A helical minibinder against a head decoration protein

A histidine stood out on the face of the target, a head decoration protein from Methylobacteriaceae. Its ring, able both to form hydrogen bonds and to lie against nonpolar groups, sat in a loop beside a patch of alanines, valines and prolines. A 70-residue helical minibinder was edited against this surface, each mutant being made from the best design so far. All structures and binding changes described here were computed, and none was measured in the laboratory.

Target sequence: MGTSNVFATYDPTALFAGAFPVRHRSVTIASGANTAGTPLKRGTLLGRNSTTDKYVPCVKTANDGSQTPVAVLAAPVDAGSADVVGPAYFEGEFAAEIMVIDASWTVAQVQAALRQASSDIYVRGVGVLG

Starting binder: SIERRYEEAMNLLFALVDKYPSLSSFVQMIYNTNIDDIDVDEYDYSKYPPELEPFLKEVIRVKKEYVRSQ

Predicted starting complex, target first:
């Protein structure tokens, strides 16, 4: 019995810019990180609240530690009504044009912040973020 | 290696959740249960697209092997 090759029409590597092996880890996404019903997308740049150890979209103007980019969300998460555990990448080379980066950042600013934090995440490409 | 197979299987699963939102509960099961307690043939796949069942079974098998290798 043949099966439909649904996997041949979908490119799971579209987020990655390089051949670097990509490990994922569990993170807690903080309640309220997104509006309920509008999940955070795969590729969302994440920061960590240094007090709670919970992750939210990385916003450059935050002041709770989550302004430092530390991870990239690996699968969609809807934490609109509660904390949710989901996967994130803490290493790898990622295509900026497919990532979800808060409008507070330019791509160049994200790249600089990742280097200043000595992160194993690398963002490649140039994009204009609103 | 089993690490590479595990990472590849999980990355494909993560990407598929965008197309098949019901898979988010499968991802949550993978992260929230002891996978050795899951019997791949007795697990209830009825809430997931039936065309994905062979792949979802493979994810469970690969994770079991990965956990054992740790």
């Amino acid at each position: 019995m043949g099966t439909s090759n649904v996997f041949a029409t979908y490119d799971p590597t579209a987020l990655f810019a390089g051949a670097f092996p990509v490990r994922h880890r569990s993170v807690t996404i903080a309640s309220g990180a997104n509006t309920a019903g509008t999940p955070l997308k795969r590729g969302t740049l994440l920061g960590r609240n240094s007090t709670t150890d919970k992750y939210v979209p990385c916003v450059k103007t935050a002041n709770d530690g989550s302004q430092t980019p530390v991870a990239v969300l690996a699968a969609p998460v809807d934490a609109g009504s509660a904390d949710v555990v989901g996967p994130a990448y803490f290493e790898g080379e990622f295509a900026a044009e497919i990532m979800v980066i808060d409008a507070s950042w330019t791509v160049a600013q994200v790249q600089a912040a990742l280097r200043q934090a000595s992160s194993d995440i690398y963002v490649r490409g140039v994009g204009v973020l609103g | 290696s089993i690490e590479r197979r595990y990472e590849e299987a999980m990355n494909l699963l993560f990407a598929l959740v965008d197309k098949y939102p019901s898979l988010s509960s499968f991802v949550q099961m993978i992260y929230n249960t002891n996978i050795d307690d899951i019997d791949v043939d007795e697990y209830d796949y009825s809430k997931y697209p039936p065309e994905l069942e062979p792949f979802l079974k493979e994810v469970i098998r690969v994770k079991k092997e990965y956990v054992r290798s740790q």

In the starting model, the histidine, H24, was surrounded by Y6, E7, M10 and F14 from the binder's first helix and Y31 from its second. Binder F14 also reached target A74, A75 and P87. To one side, binder L12, A15, L16, L52 and F55 met the target's N-terminal stretch.

The first mutant carried L12I, in the binder's first helix, where leucine had rested against target F7 and P12. The predicted interface was plausibly as stable as before, and leucine stayed. Isoleucine kept no steady contact with the target, which suggested that the leucine's contacts contributed little in this design.

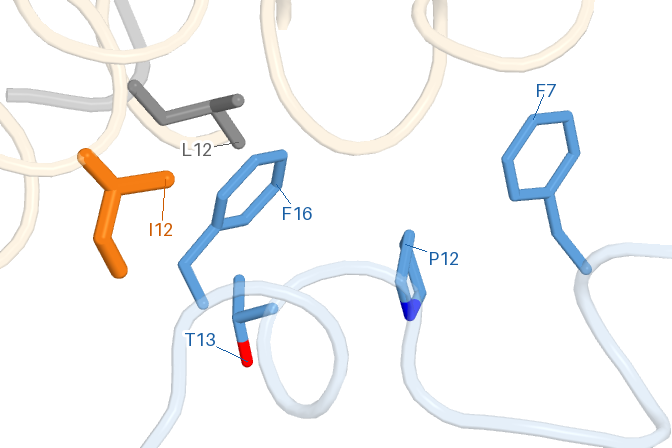
Binder edit L12I near target F7, P12, T13 and F16, with the old side chain gray, the new one orange and the target's residues blue. Here and below, any dashes link polar atoms that lie close in one sampled model; the text counts only contacts that most of the models share.

E7W replaced a first-helix glutamate that lay along target R23 and hydrogen-bonded to the backbone of target H24. In the prediction this was a neutral change, and it was not kept. Tryptophan lay against both residues without the hydrogen bond, so added surface may have roughly repaid the lost polar contact.

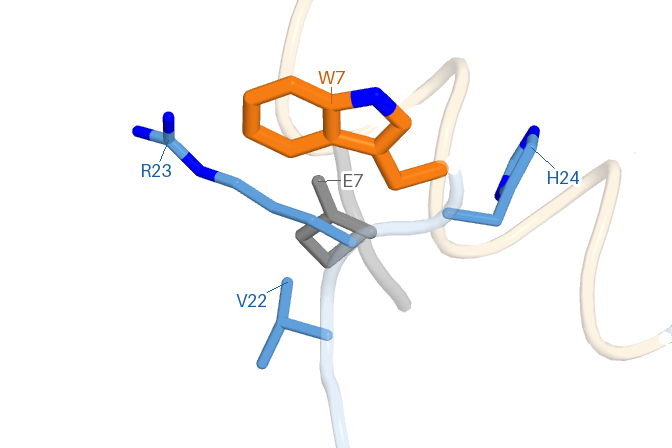
Binder edit E7W beside target V22, R23 and H24.

Y31W enlarged the second-helix tyrosine that hydrogen-bonded to target H24 and touched it along with S26 and P87. On predicted binding, the advantage went to the best design so far. The mutant could not be placed on the target with confidence, so its contacts were unknown. The double ring may have been too bulky for the space between the histidine and the proline.

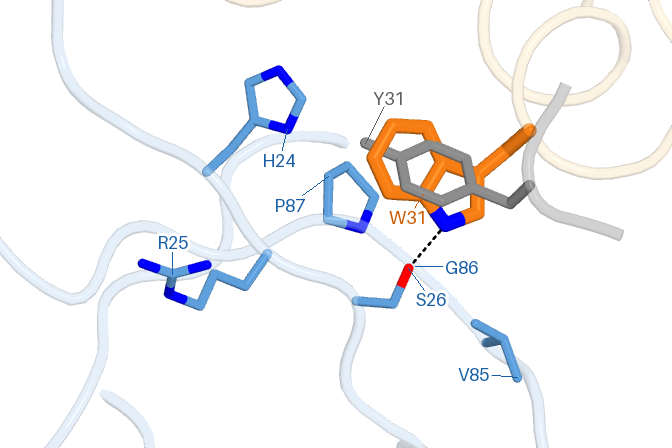
Binder edit Y31W among target H24, S26, V85 and P87.

N11H changed a first-helix asparagine that sat against target Y89 and formed a hydrogen bond with it. The mutant's predicted hold on the target was firmer, and it became the best design so far. Histidine only grazed target V22 and Y89, while binder V27 gained a contact with target A75. A ring may have suited this aromatic neighborhood, or the binder may have settled differently, but such light contacts did not establish the cause.

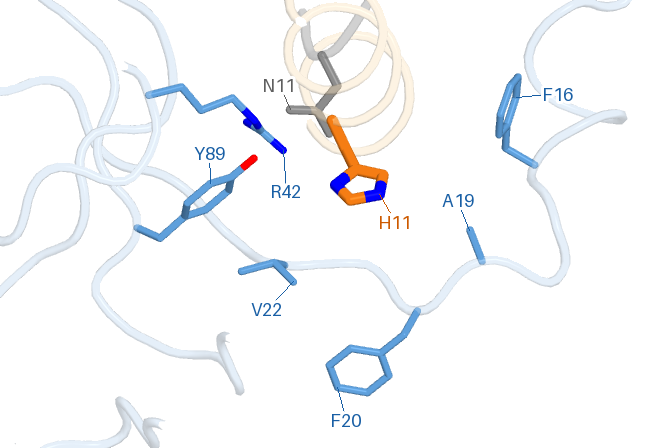
Binder edit N11H near target F16, F20, V22 and Y89.

N32S shortened a second-helix asparagine that, in the current design, lay against target V85 and hydrogen-bonded to its backbone. The modelled interface was plausibly less stable, and asparagine was retained. No reliable binding arrangement emerged for the mutant. Serine can also form hydrogen bonds, but it was probably too short to reach the backbone of that strand.

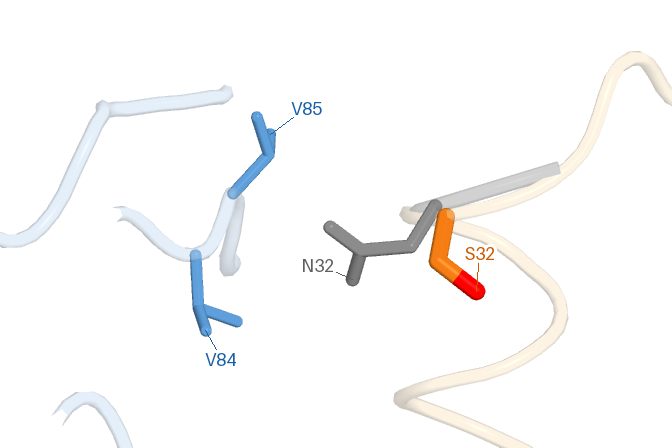
Binder edit N32S beside target V84 and V85, with the mutant laid onto the earlier design's pose.

L12I was then tried with N11H in place, in a design whose leucine only brushed target P12. This time the prediction was a setback, and leucine again stayed. Isoleucine brushed the same proline, so the contacts did not explain the loss. Its branching near the backbone is less favorable in a helix, although any such cost had gone unnoticed in the starting design.

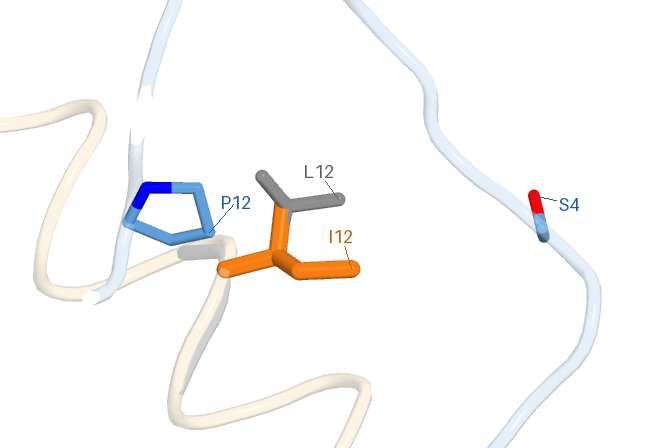
Binder edit L12I near target S4 and P12, with the old binder laid onto the new pose.

E7R reversed the charge of the binder glutamate, which still touched target R23 and hydrogen-bonded to H24. The computed comparison with the best design so far was a tie, and the edit was set aside. Arginine lay against target R23, bringing two positive charges close, and binder Y6 lost its contact with target H24. The tolerance suggested an exposed position where water could screen the repulsion.

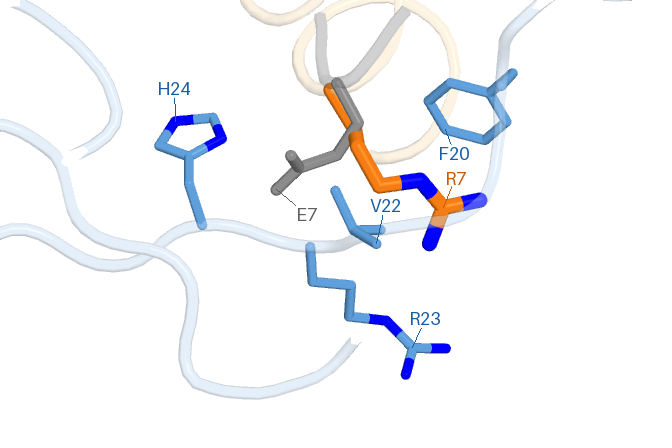
Binder edit E7R near target F20, V22, R23 and H24.

Y6D put a small acidic residue in place of the first-helix tyrosine that leaned on target H24. The modelled grip on the target was firmer, and the edit was carried forward with N11H. Aspartate made only glancing contact with the histidine, and binder E7 lost its hydrogen bond to that residue, so the contacts alone did not account for the gain. A negative charge may have suited the neighborhood of target R23 and H24, or steadied the N-terminal end of the helix.

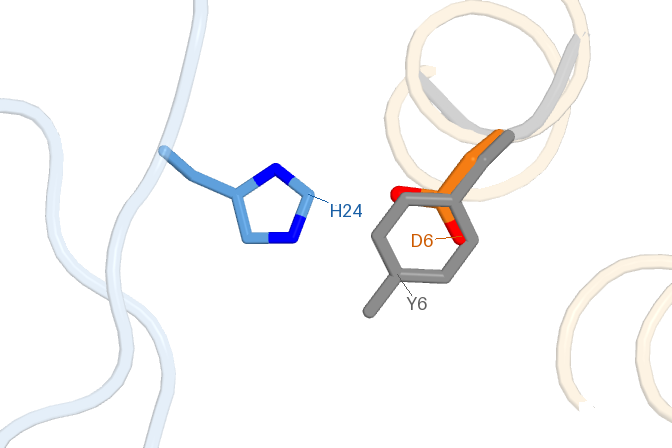
Binder edit Y6D beside target H24, with the old binder laid onto the new pose.

D6A trimmed that aspartate, with its light touch on target H24, to a methyl group. The predicted interface was plausibly less stable, and aspartate remained. Alanine had no lasting contact with the target. Since both tyrosine and alanine fared worse than aspartate, the benefit probably came from the carboxylate and not simply from removing bulk.

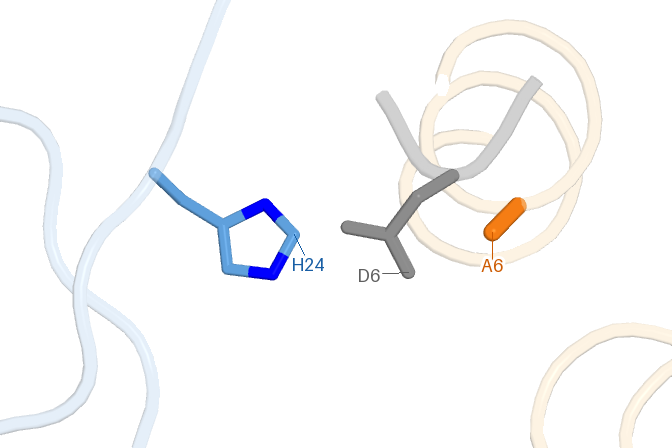
Binder edit D6A beside target H24.

Y31F removed the hydroxyl from the binder tyrosine, which at this stage hydrogen-bonded to target H24 and rested on V85 and P87. The calculation showed an improvement, and the edit joined the best design so far. Phenylalanine fitted against all three residues, and binder L52 picked up a contact with target F7. The hydrogen bond was evidently dispensable, perhaps because it did not repay the cost of taking a hydroxyl out of water. Together with Y31W, this pointed to a site suited to a single nonpolar ring.

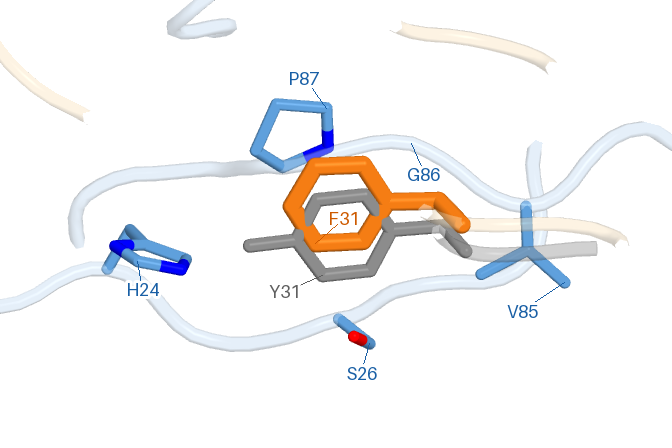
Binder edit Y31F among target H24, S26, V85 and P87.

V17T exchanged a methyl for a hydroxyl on the first-helix valine that touched target P76. Predicted binding favored the mutant, which became the best design so far. Threonine kept the proline contact, and binder H11 gained one with target F20. A side chain of the same shape but greater polarity may have suited a spot near the charged target R42, although no new hydrogen bond appeared to support that reading.

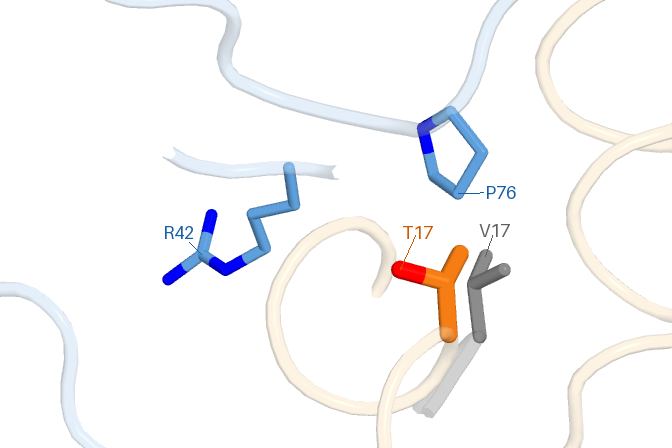
Binder edit V17T near target R42 and P76.

E7H returned to the binder glutamate, which now lay only against target R23. The expected hold was neither firmer nor looser, and glutamate was kept. Histidine touched target P21 and R23 and hydrogen-bonded to the backbone of V22. As with tryptophan and arginine, a different set of contacts brought no net gain, consistent with a forgiving position at the rim.

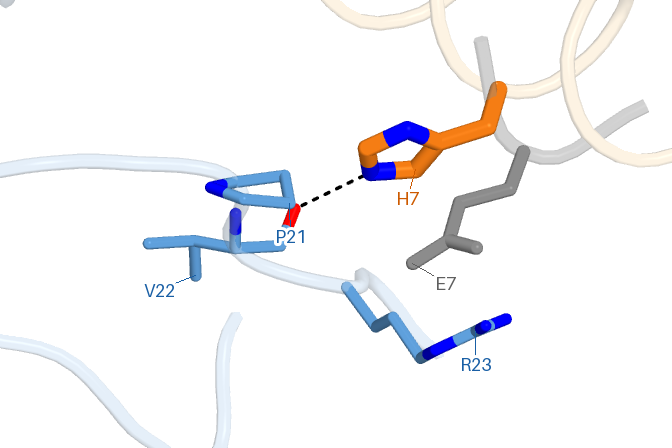
Binder edit E7H beside target P21, V22 and R23.

R4K swapped one basic residue for another near the start of the first helix, where arginine had no persistent contact with the target. The computed interface was plausibly as stable as before, and the edit was not adopted. Lysine likewise stayed clear of the target, so there was probably little to gain or lose.

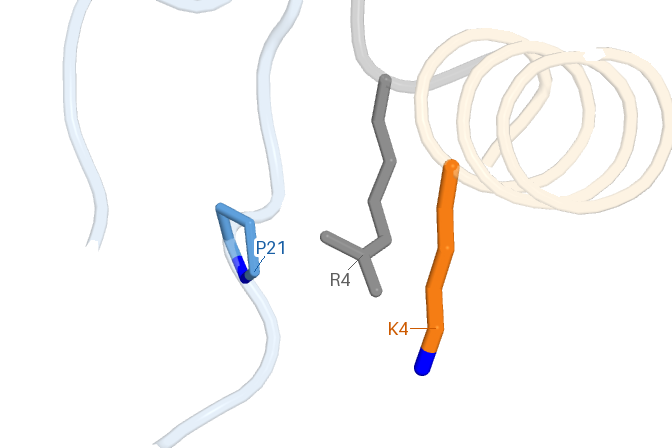
Binder edit R4K, with target P21 shown.

Q28L replaced the second-helix glutamine that lay against target V84. The predicted effect was neutral, and glutamine stayed. Leucine only skimmed the valine, while the contact with target F20 passed from binder H11 to binder E8. A more hydrophobic side chain apparently offered nothing without a closer fit.

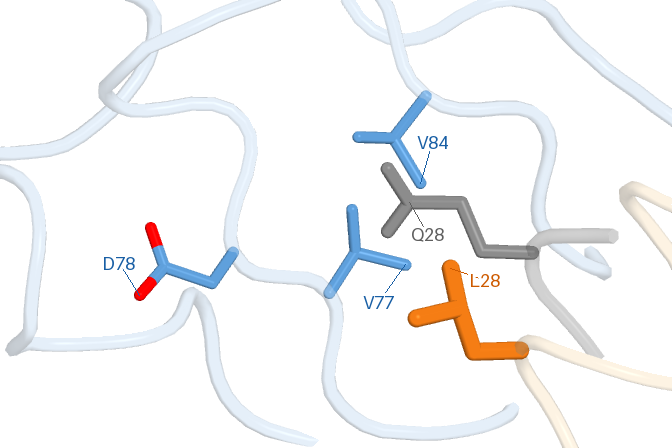
Binder edit Q28L near target V77, D78 and V84.

H11F changed the binder histidine, by now resting against target F16 and F20. Modelled binding was level with that of the best design so far, which kept its histidine. Phenylalanine touched both aromatic residues and also target P12 and T13. The tie suggested that either ring could serve here, and that wider contact did not by itself help.

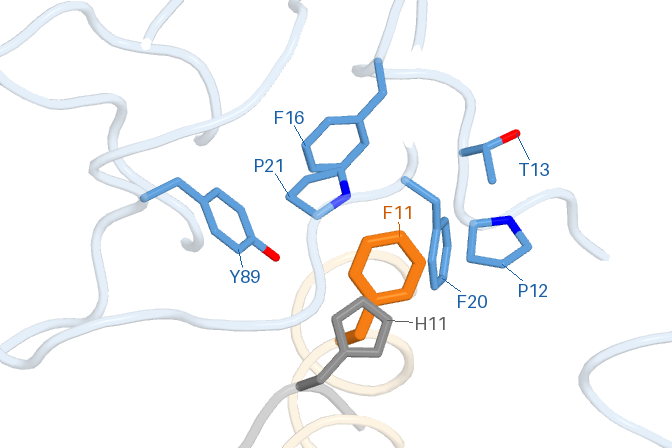
Binder edit H11F among target P12, T13, F16 and F20.

N32V put a branched nonpolar residue in place of the binder asparagine that touched target V85 and hydrogen-bonded to its backbone. The predicted hold was far looser, and the edit was dropped. Valine scarcely reached V85 and had no side-chain group able to make the bond. Binder H11 gained a hydrogen bond to target Y89, but binder D18 lost its salt bridge to target R42, and binder S24 and V27 parted from target P76 and A75. Taken with N32S, this suggested that the asparagine's reach and amide group helped to seat the whole second helix.

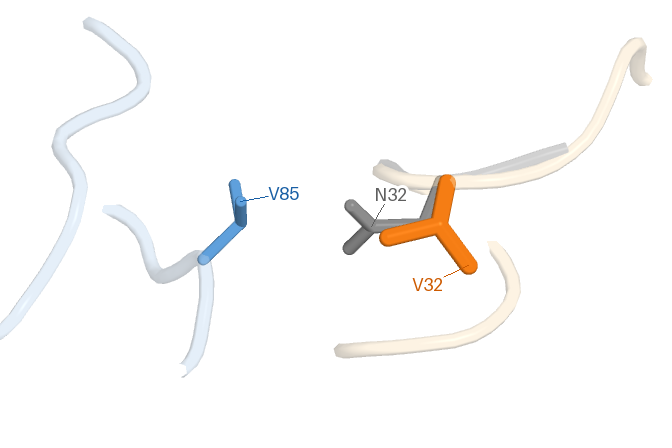
Binder edit N32V beside target V85, with the old binder laid onto the new pose.

The best design overall carried Y6D+N11H+V17T+Y31F. It was predicted to bind far better than the starting design, and its interface was modelled with confidence.

Final binder: SIERRDEEAMHLLFALTDKYPSLSSFVQMIFNTNIDDIDVDEYDYSKYPPELEPFLKEVIRVKKEYVRSQ

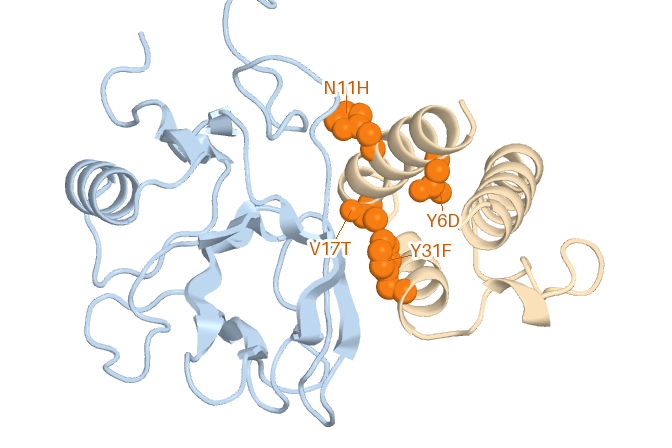
The whole final complex, with the target pale blue, the binder pale orange and the side chains that differ from the start shown as orange spheres.

The predictions favored a binder that covered target H24 and the nonpolar patch of A74, A75, P76, V85 and P87. Binder M10, F14, V27 and F31 formed this core, with S24 and Q28 alongside and salt bridges from binder E3 and D18 to target R23 and R42. Of these binder positions, only 28 and 31 were varied, so the others' roles rested on modelled contacts alone. The clearest preferences were for phenylalanine at binder position 31 and for asparagine at 32, bonded to the backbone of target V85. The predictions also favored aspartate at 6, a histidine or phenylalanine ring at 11 facing target F16 and F20, and threonine at 17 against target P76. Binder positions 4, 7 and 28 tolerated the replacements tried. The choices to avoid were tryptophan at 31, serine and especially valine at 32, a return to tyrosine or a cut to alanine at 6, and, less consistently, isoleucine at 12.